# Mutating an antibody Fv against a GAF domain-containing protein

The target is a GAF domain-containing protein from Actinomycetes: MTRPELSVARAFADLADALVDDFDLIDFLHLVAVRSQQSLGVDAVGILLADNHGGLNVVAASSEAARLLELFQLQAAEGPCLECYLSGTTVSSPDLAAEARWPRFVTHALKAGYRGVHAVPMRLHDTTIGGIDCAR

The starting Fv, numbered sequentially along each chain: VH: QVQLQQSGSEMARPGASVKLPCKASGDFFTTFPIHWVKQRHGHGPEWIGNIYTVYGYTNYAEKFKNKVTLTVDRSSRTVYMHLSRLTSEDSAVYYCTRPGEYGGMEYWGQGTSLTVSS VL: DILMTQTPLSLPVSLGDQASISCRSSQNDDDEGVNQFLEWYLQRPGQSPKLLIYKVSNRASGVPDRFSGSGSGTDFTLKISRVEAEDLGIYYCFQIGEYEDTFGGGTKLEIK

A model of the two together, with the target as the first chain:
């Protein structure tokens, strides 16, 4: 279960929990997404936050390709970060070719060249407020 | 246990609209979507689209994008398929169906027979 | 758009025969696994379709082990090791795609 990408993503999620909720947070999360992608050597990092009605929104991504992956997850209403947010637990799929849970997301991700994905919940205190996706 | 209840028969005139219900028993607010399937007499089934009951997101086959709208009424635990500008080609049995936990459409309604005639 | 081509269109058999039904997807699978969400359904007269196989080779609950699915890439096969009377009907393959899902045209399994 423990992998370097998950450990770094969790550390950033915990750091974001300590920050003020405003425009500076969004800019910070964008920087986090870019730096995480570079440091982990993964192909995509996306950060999603819940709005006041519980809907997830893509607030940061390491690239436009990463943003499109996350937007597809929300459109299809299935995927690792959505499941991670709803369950409040880390969701991992290290081999998407073997994944059965999210047919549309998996098909899209495989066509986009991704082979594995991990999602870590973001929390403010005891409340899950979003998630961080890492794809490679 | 998931059960999907549909109306048995519906009649409509060409040019009209119709609203076909699919009422789910069991857990309505899941990540599993409700799918709709069209089957004309003597033909194979065609996938129409789906709707996620929690989020309201929809997907449609290209053929049906301008014919069909899927909606959900959470208070009655009912998904509706709206068909517009009906023609005789819309006469068919319409199934609602839902995936099981491990994949595949495990739960099927009994189907609604729609007849469009003058 | 995905097209699913089934062969044969009609498969006459005697009870106890082995039967084999083929399905080909038009979706390119150069990226390995993009076609893995392939399902098989049986429709008996007057009934809704019944799930037999999901994800190429997994039997649904209650489906006898005489049914088996196989295949990869664009080519998939459903086999019935010993046909019984309740197996008669029309078989459909079904491909889940990125944006839309597609049924095959059907294969009628019928008595000679």
């Amino acid at each position: 279960m423990t992998r370097p990408e998950l450990s770094v993503a969790r550390a950033f999620a915990d750091l974001a929990d300590a920050l003020v909720d405003d425009f500076d947070l969004i800019d910070f999360l964008h920087l986090v997404a870019v730096r995480s992608q570079q440091s982990l050597g993964v192909d995509a990092v996306g950060i999603l936050l819940a709005d006041n009605h519980g809907g997830l929104n893509v607030v940061a991504a390491s690239s436009e390709a990463a943003r499109l992956l996350e937007l597809f997850q929300l459109q299809a209403a299935e995927g690792p970060c959505l499941e991670c947010y709803l369950s409040g637990t880390t969701v991992s799929s290290p081999d998407l070719a073997a994944e059965a849970r999210w047919p549309r997301f998996v098909t899209h991700a495989l066509k986009a060249g991704y082979r594995g994905v991990h999602a870590v919940p973001m929390r403010l205190h005891d409340t899950t407020i979003g998630g961080i996706d890492c794809a490679r | 246990q998931v059960q999907l209840q549909q109306s048995g028969s519906e009649m409509a005139r060409p040019g009209a609209s119709v609203k076909l219900p699919c009422k789910a028993s069991g857990d309505f607010f899941t990540t599993f979507p409700i799918h709709w399937v069209k089957q004309r007499h003597g033909h194979g089934p065609e996938w129409i689209g789906n709707i996620y009951t929690v989020y309201g997101y929809t997907n449609y086959a290209e053929k049906f994008k301008n014919k069909v709208t899927l909606t959900v009424d959470r208070s009655s635990r009912t998904v509706y398929m709206h068909l517009s500008r009906l023609t005789s080609e819309d006469s068919a049995v319409y199934y609602c169906t839902r995936p099981g936990e491990y994949g595949g459409m495990e739960y099927w309604g009994q189907g609604t027979s729609l007849t469009v005639s003058s | 758009d995905i097209l699913m081509t089934q062969t044969p269109l009609s498969l006459p058999v005697s009870l106890g025969d082995q039967a084999s039904i083929s399905c080909r997807s038009s979706q390119n699978d150069d990226d390995e696994g993009v076609n893995q969400f392939l399902e098989w359904y049986l429709q008996r007269p007057g009934q809704s379709p019944k799930l037999l196989i999901y994800k190429v080779s997994n039997r649904a609950s209650g489906v006898p082990d005489r049914f088996s699915g196989s295949g990869s890439g664009t080519d998939f096969t459903l086999k019935i090791s010993r046909v019984e009377a309740e197996d008669l009907g029309i078989y459909y393959c079904f491909q889940i795609g990125e944006y839309e899902d597609t049924f095959g045209g059907g294969t009628k399994l019928e008595i000679k």

All structures and binding outcomes here are computed predictions, not measurements.

## Step 1: glycine in place of VH Glu106

The starting Fv is the first template. Its VH Glu106, in CDR-H3, has no steady target contact. The predicted effect of glycine is strongly negative, and the mutation is dropped. No reliable binding orientation emerges. Contacts do not explain this, though glycine may loosen the loop.

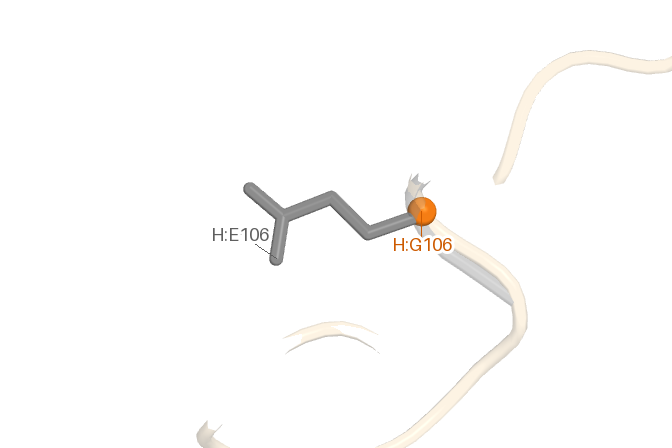
Glycine (orange) in place of VH Glu106 (gray), overlaid on the template's pose, with no target residue (blue in close-ups) near enough to draw. Dashes in these pictures mark polar contacts in a single prediction; the text follows the consensus of the predictions, so the two can differ.

## Step 2: glutamate in place of VL Asp101

In CDR-L3, Asp101 forms a salt bridge with target Arg104. The variant is expected to be a much weaker binder, so aspartate stays. The Fv can no longer be placed confidently. Glutamate keeps the charge but adds a methylene, suggesting that reach matters here.

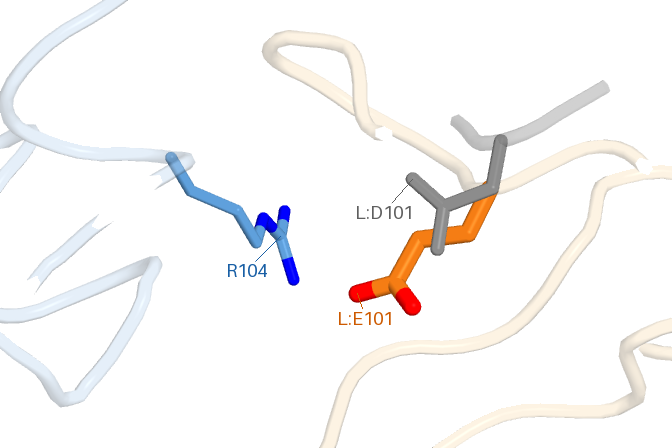
Glutamate in place of VL Asp101, with target Arg104.

## Step 3: histidine in place of VH Tyr52, isoleucine in place of VH Tyr57, phenylalanine in place of VL Tyr99

In CDR-H2, Tyr52 touches target Ala76 and Ala77 and hydrogen-bonds to target Glu78 and the Ala76 backbone, while VH Tyr57 meets target Leu74 and Ala77. Tyr99 of CDR-L3 touches target Phe72. The result is a large predicted gain and a new template.

VH His52 keeps target Ala77, VH Ile57 meets target Gln75 and Ala77, and VL Phe99 retains target Phe72. VH Val54 now reaches target Leu86, while VH Asn59 and VL Lys55 hydrogen-bond to the target backbone at Gln75 and Glu99, respectively. Smaller CDR-H2 side chains may allow a closer approach, but no single mutation can be credited.

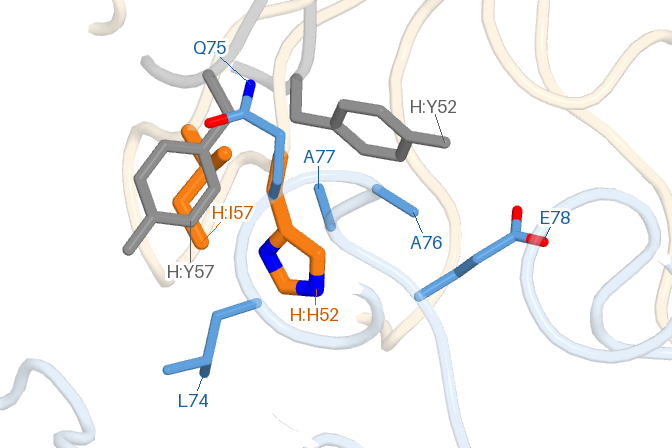
Histidine and isoleucine in place of VH Tyr52 and Tyr57, with target Leu74 through Glu78.

## Step 4: tyrosine in place of VH Phe32, phenylalanine in place of VL Gly97

Phe32 of CDR-H1 rests against target Arg101, and Gly97 of CDR-L3 grazes target Arg104. The pair is predicted to stabilize the complex and is carried forward.

VH Tyr32 has no steady contact, and VL Phe97 only grazes target Arg104. VL Lys55 trades its hydrogen bond to target Glu99 for packing. These contacts leave the gain unexplained.

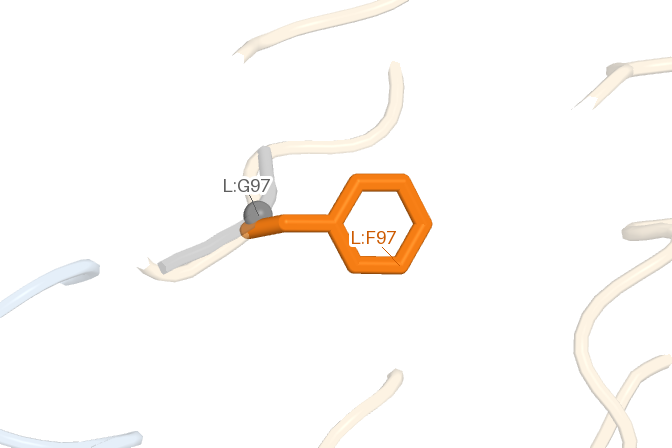
Phenylalanine in place of VL Gly97, with no target residue near enough to draw.

## Step 5: valine in place of VH His52, tyrosine in place of VL Phe97

VH His52 touches target Ala77, while VL Phe97 skims target Arg104. The mutations are predicted to be tolerated, without clear benefit, and the template stands.

Valine keeps the alanine contact. Tyrosine meets target Thr107 and hydrogen-bonds to target Lys111, and VH Tyr102 gains target Ala100 and Arg101. Lost CDR-H2 contacts with target Leu82 and Leu86 may offset these additions.

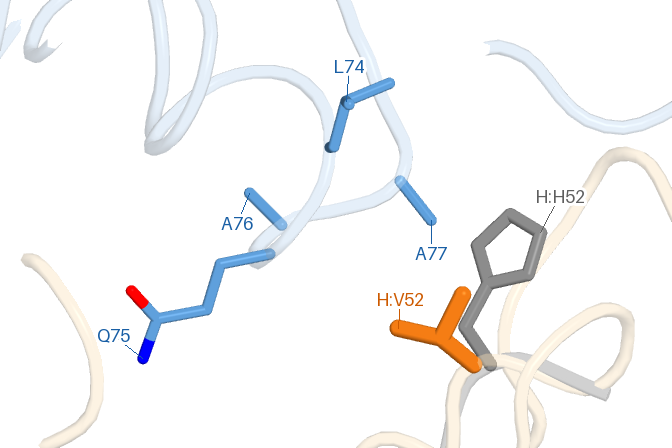
Valine in place of VH His52, with target Leu74 through Ala77 and the template overlaid on the new pose.

## Step 6: tryptophan in place of VH Tyr102, arginine in place of VL Lys55

Tyr102 of CDR-H3 brushes target Ala100. Lys55 of CDR-L2 lies against target Glu99 and Ala100 and hydrogen-bonds to the target's Ala97 backbone. The predicted effect is negative, and neither mutation is kept.

Tryptophan adds no packing. Arginine touches target Ala98 and Ala100, but the backbone bond passes to VL Gln36. VH Tyr55 loses target Leu86, and VL Tyr54 loses target Ala100. The bulkier pair may disturb the surrounding fit.

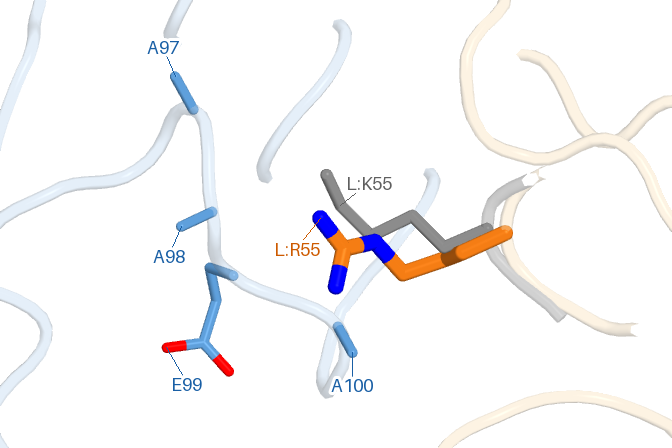
Arginine in place of VL Lys55, with target Ala97 through Ala100.

## Step 7: tyrosine in place of VH Val54, phenylalanine in place of VH Ile57, tyrosine in place of VL Ile96

VH Val54 contacts target Leu86; VH Ile57 contacts target Leu74, Gln75 and Ala77; and Ile96 of CDR-L3 contacts target Pro103 and Arg104. Predicted binding is about the same, so the template is retained.

VH Tyr54 adds target Gly54, but VH Phe57 loses target Gln75 and VL Tyr96 loses target Arg104. The rings seem merely to redistribute packing.

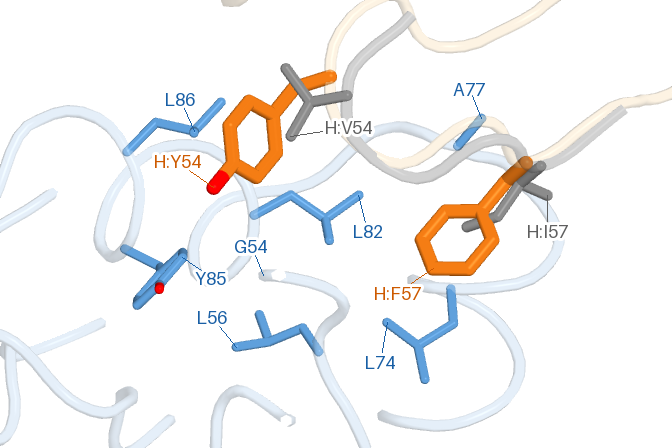
Tyrosine and phenylalanine in place of VH Val54 and Ile57, with target Gly54, Leu74, Ala77 and Leu86.

## Step 8: leucine in place of VH His52

The histidine sits against target Ala77. Leucine is predicted to be severely damaging and is discarded.

It touches target Ala77 and Leu82, but VH Tyr55 loses target Leu56 and its hydrogen bond to the target's Leu82 backbone, and VH Ile57 loses target Leu74. Leucine's forked end may displace neighbors that a flat ring or shorter valine better accommodates.

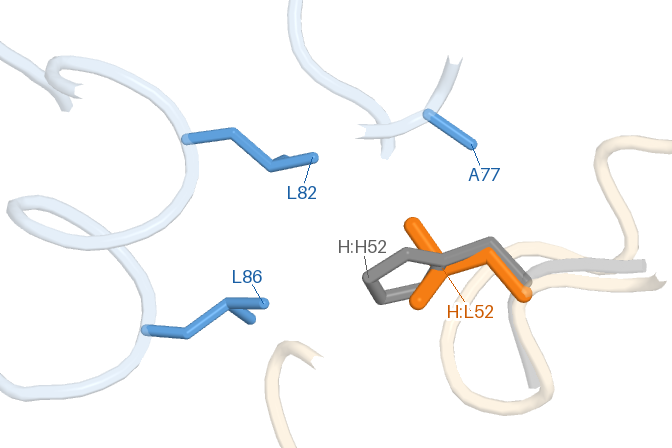
Leucine in place of VH His52, with target Ala77, Leu82 and Leu86.

## Step 9: leucine in place of VH Val54, methionine in place of VH Ile57, aspartate in place of VL Phe37

The two VH residues cover target Leu74, Gln75, Ala77 and Leu86. Phe37 of CDR-L1 covers target Ala100, Pro103 and Val106. A large predicted loss leaves the template unchanged.

No dependable complex is modeled. Putting a carboxylate against a nonpolar patch is a plausible cause, although the VH mutations may contribute.

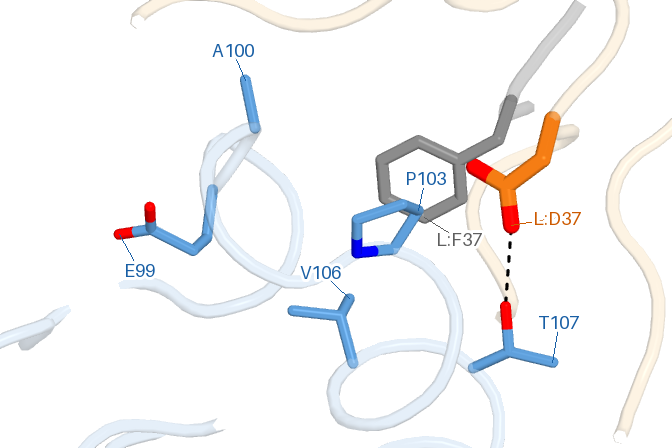
Aspartate in place of VL Phe37, with target Ala100, Pro103 and Val106.

## Step 10: isoleucine in place of VH Tyr55

This CDR-H2 tyrosine touches target Gly55, Leu56, Leu82, Tyr85 and Leu86 and hydrogen-bonds to the target's Leu82 backbone. The variant is expected to be a stronger binder and becomes the template.

Isoleucine nestles against target Ala77 and Leu82. VH Ile57 loses target Leu74, but the VH Thr58 backbone gains a hydrogen bond to target Gln75. A compact hydrophobic residue may seat the loop better despite touching less.

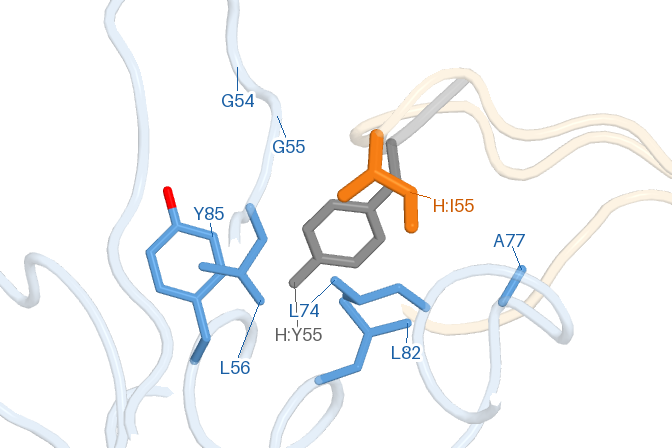
Isoleucine in place of VH Tyr55, with target Leu56, Ala77, Leu82 and Tyr85.

## Step 11: leucine in place of VL Phe37, aspartate in place of VL Glu98, tyrosine in place of VL Phe99

VL Phe37 meets target Pro103 and Val106. The VL Glu98 backbone hydrogen-bonds to target Arg104, and VL Phe99 touches target Ala76 and Arg104. The combination is predicted to destabilize the complex greatly and is rejected.

Its binding orientation is uncertain, and no mutation can be singled out. Even conservative changes may together spoil the fit against this target helix.

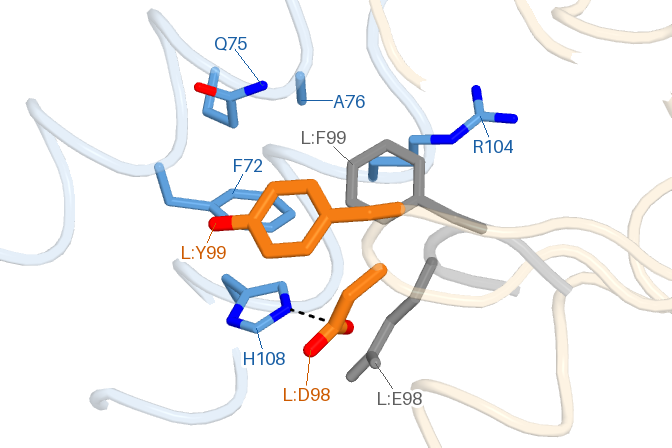
Aspartate and tyrosine in place of VL Glu98 and Phe99, with target Phe72, Ala76, Arg104 and His108.

## Step 12: serine in place of VH Pro33

Pro33 of CDR-H1 leans on target Ala77. The predicted effect is neutral, and proline stays. Serine scarcely reaches the alanine, suggesting that this contact contributes little.

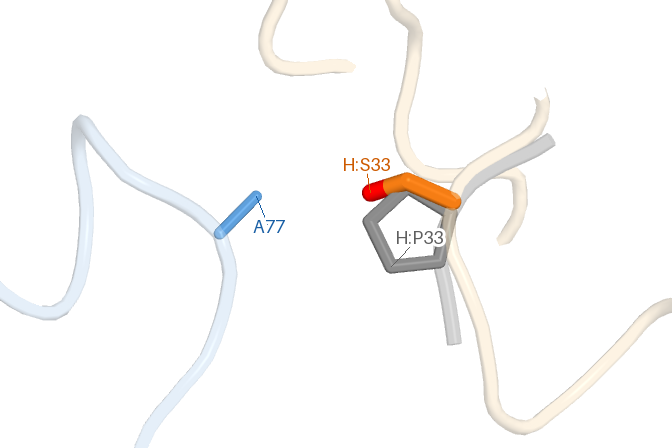
Serine in place of VH Pro33, with target Ala77.

## Step 13: arginine in place of VH Pro33, threonine in place of VH Val54, tyrosine in place of VH Glu101

The proline touches target Ala77, the valine touches target Leu86, and the CDR-H3 glutamate grazes target Arg101. A much weaker binder is expected, so the template holds.

Arginine hydrogen-bonds to the target's Ala77 backbone, threonine has no steady contact, and tyrosine brushes target Ala100. The Fv shifts, rearranging CDR-H2 packing, perhaps to accommodate the long arginine or because threonine suits target Leu86 poorly.

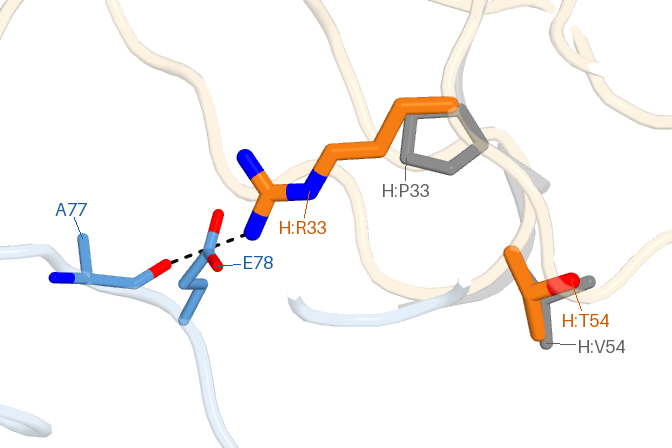
Arginine and threonine in place of VH Pro33 and Val54, with target Ala77 and Glu78 and the template overlaid on the new pose.

## Step 14: tryptophan in place of VL Asp101

The aspartate still pairs with target Arg104. Tryptophan is predicted to be highly damaging and is not kept. No convincing pose is found, probably because a bulky neutral ring cannot replace the salt bridge.

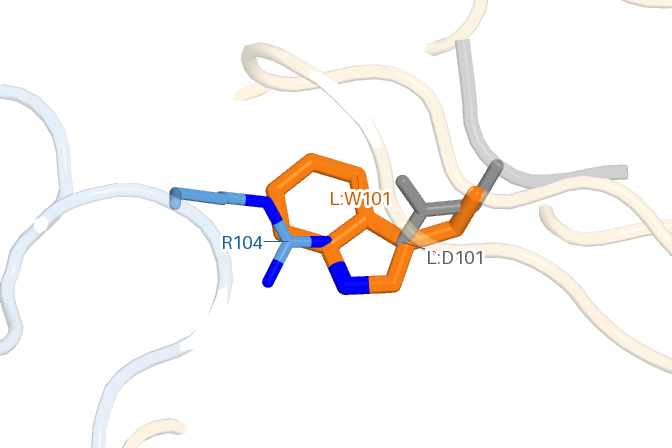
Tryptophan in place of VL Asp101, overlaid on the template's pose, with target Arg104.

## Step 15: valine in place of VH Ile55

The isoleucine contacts target Ala77 and Leu82. Valine brings a predicted loss and is dropped. It only skims target Gly54 and Leu82, and the bond from VH Thr58 to target Gln75 disappears. One carbon fewer apparently leaves the site underfilled.

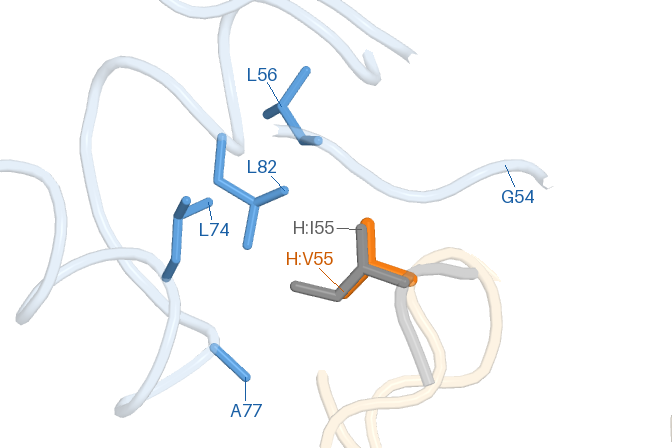
Valine in place of VH Ile55, with target Gly54, Ala77 and Leu82.

## Step 16: serine in place of VH Ile55

Again the starting contacts are target Ala77 and Leu82. The predicted effect is negative, and isoleucine remains. Serine makes no steady contact, and VL Glu98 and Phe99 lose interactions with target Arg104. Despite new contacts elsewhere, serine seems too small and polar for this site.

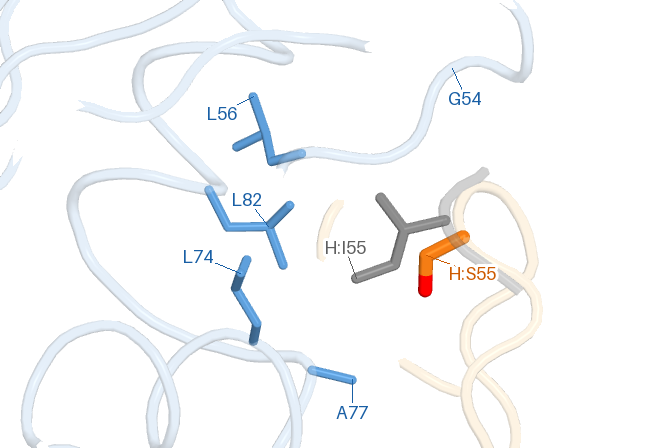
Serine in place of VH Ile55, with target Ala77 and Leu82.

## Step 17: aspartate in place of VH Thr30, lysine in place of VH Glu101, serine in place of VL Phe99

Thr30 of CDR-H1 grazes target Leu86, VH Glu101 grazes target Arg101, and VL Phe99 rests on target Ala76 and Arg104. Predicted binding is essentially unchanged, and the template stands.

Aspartate remains peripheral and serine has no steady contact, while VH Lys101 and Tyr102 settle against target Arg101. New CDR-H3 packing may balance the lost ring.

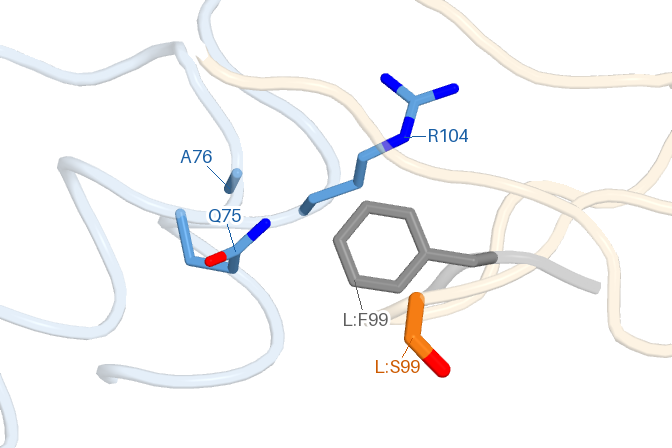
Serine in place of VL Phe99, with target Gln75, Ala76 and Arg104.

## The resulting design

The best design, expected to be a much stronger binder than the start, carries VH Tyr32, His52, Ile55 and Ile57 with VL Phe97 and Phe99: VH: QVQLQQSGSEMARPGASVKLPCKASGDFFTTYPIHWVKQRHGHGPEWIGNIHTVIGITNYAEKFKNKVTLTVDRSSRTVYMHLSRLTSEDSAVYYCTRPGEYGGMEYWGQGTSLTVSS VL: DILMTQTPLSLPVSLGDQASISCRSSQNDDDEGVNQFLEWYLQRPGQSPKLLIYKVSNRASGVPDRFSGSGSGTDFTLKISRVEAEDLGIYYCFQIFEFEDTFGGGTKLEIK

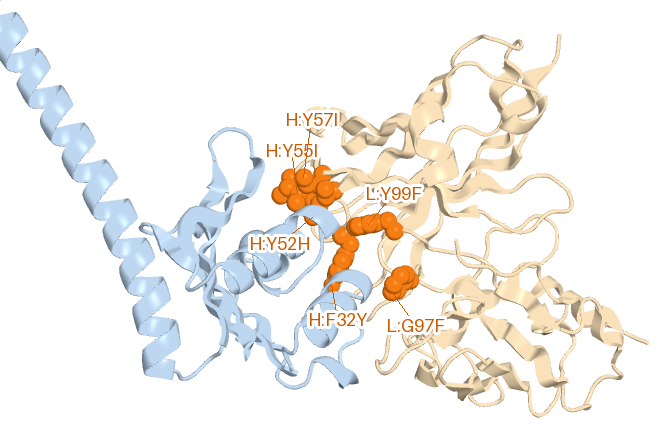
The final complex, with the target pale blue, the binder pale orange and the mutated side chains as orange spheres.

## What the predictions favor

On VH, the predictions favor a compact CDR-H2 against target Gln75, Ala77, Leu82 and Leu86. VH His52, Val54, Ile55 and Ile57 supply packing, while VH Thr58 and Asn59 hydrogen-bond to target Gln75. Shape appears crucial: isoleucine outperforms tyrosine, valine and serine at VH 55, and leucine is strongly disfavored at VH 52.

On VL, they favor a short acidic side chain, Asp101, paired with target Arg104, which VL Ile96, Glu98 and Phe99 also contact. VL Phe37 covers target Pro103 and Val106, VL Phe97 meets target Thr107, and VL Lys55 bonds to the target's Ala97 backbone. Keeping the ring at VL 37 and the lysine at VL 55 looks prudent, though both are changed only in combinations.

The predictions argue against lengthening or neutralizing VL Asp101, and against glycine at VH 106, even though the glutamate there has no steady target contact.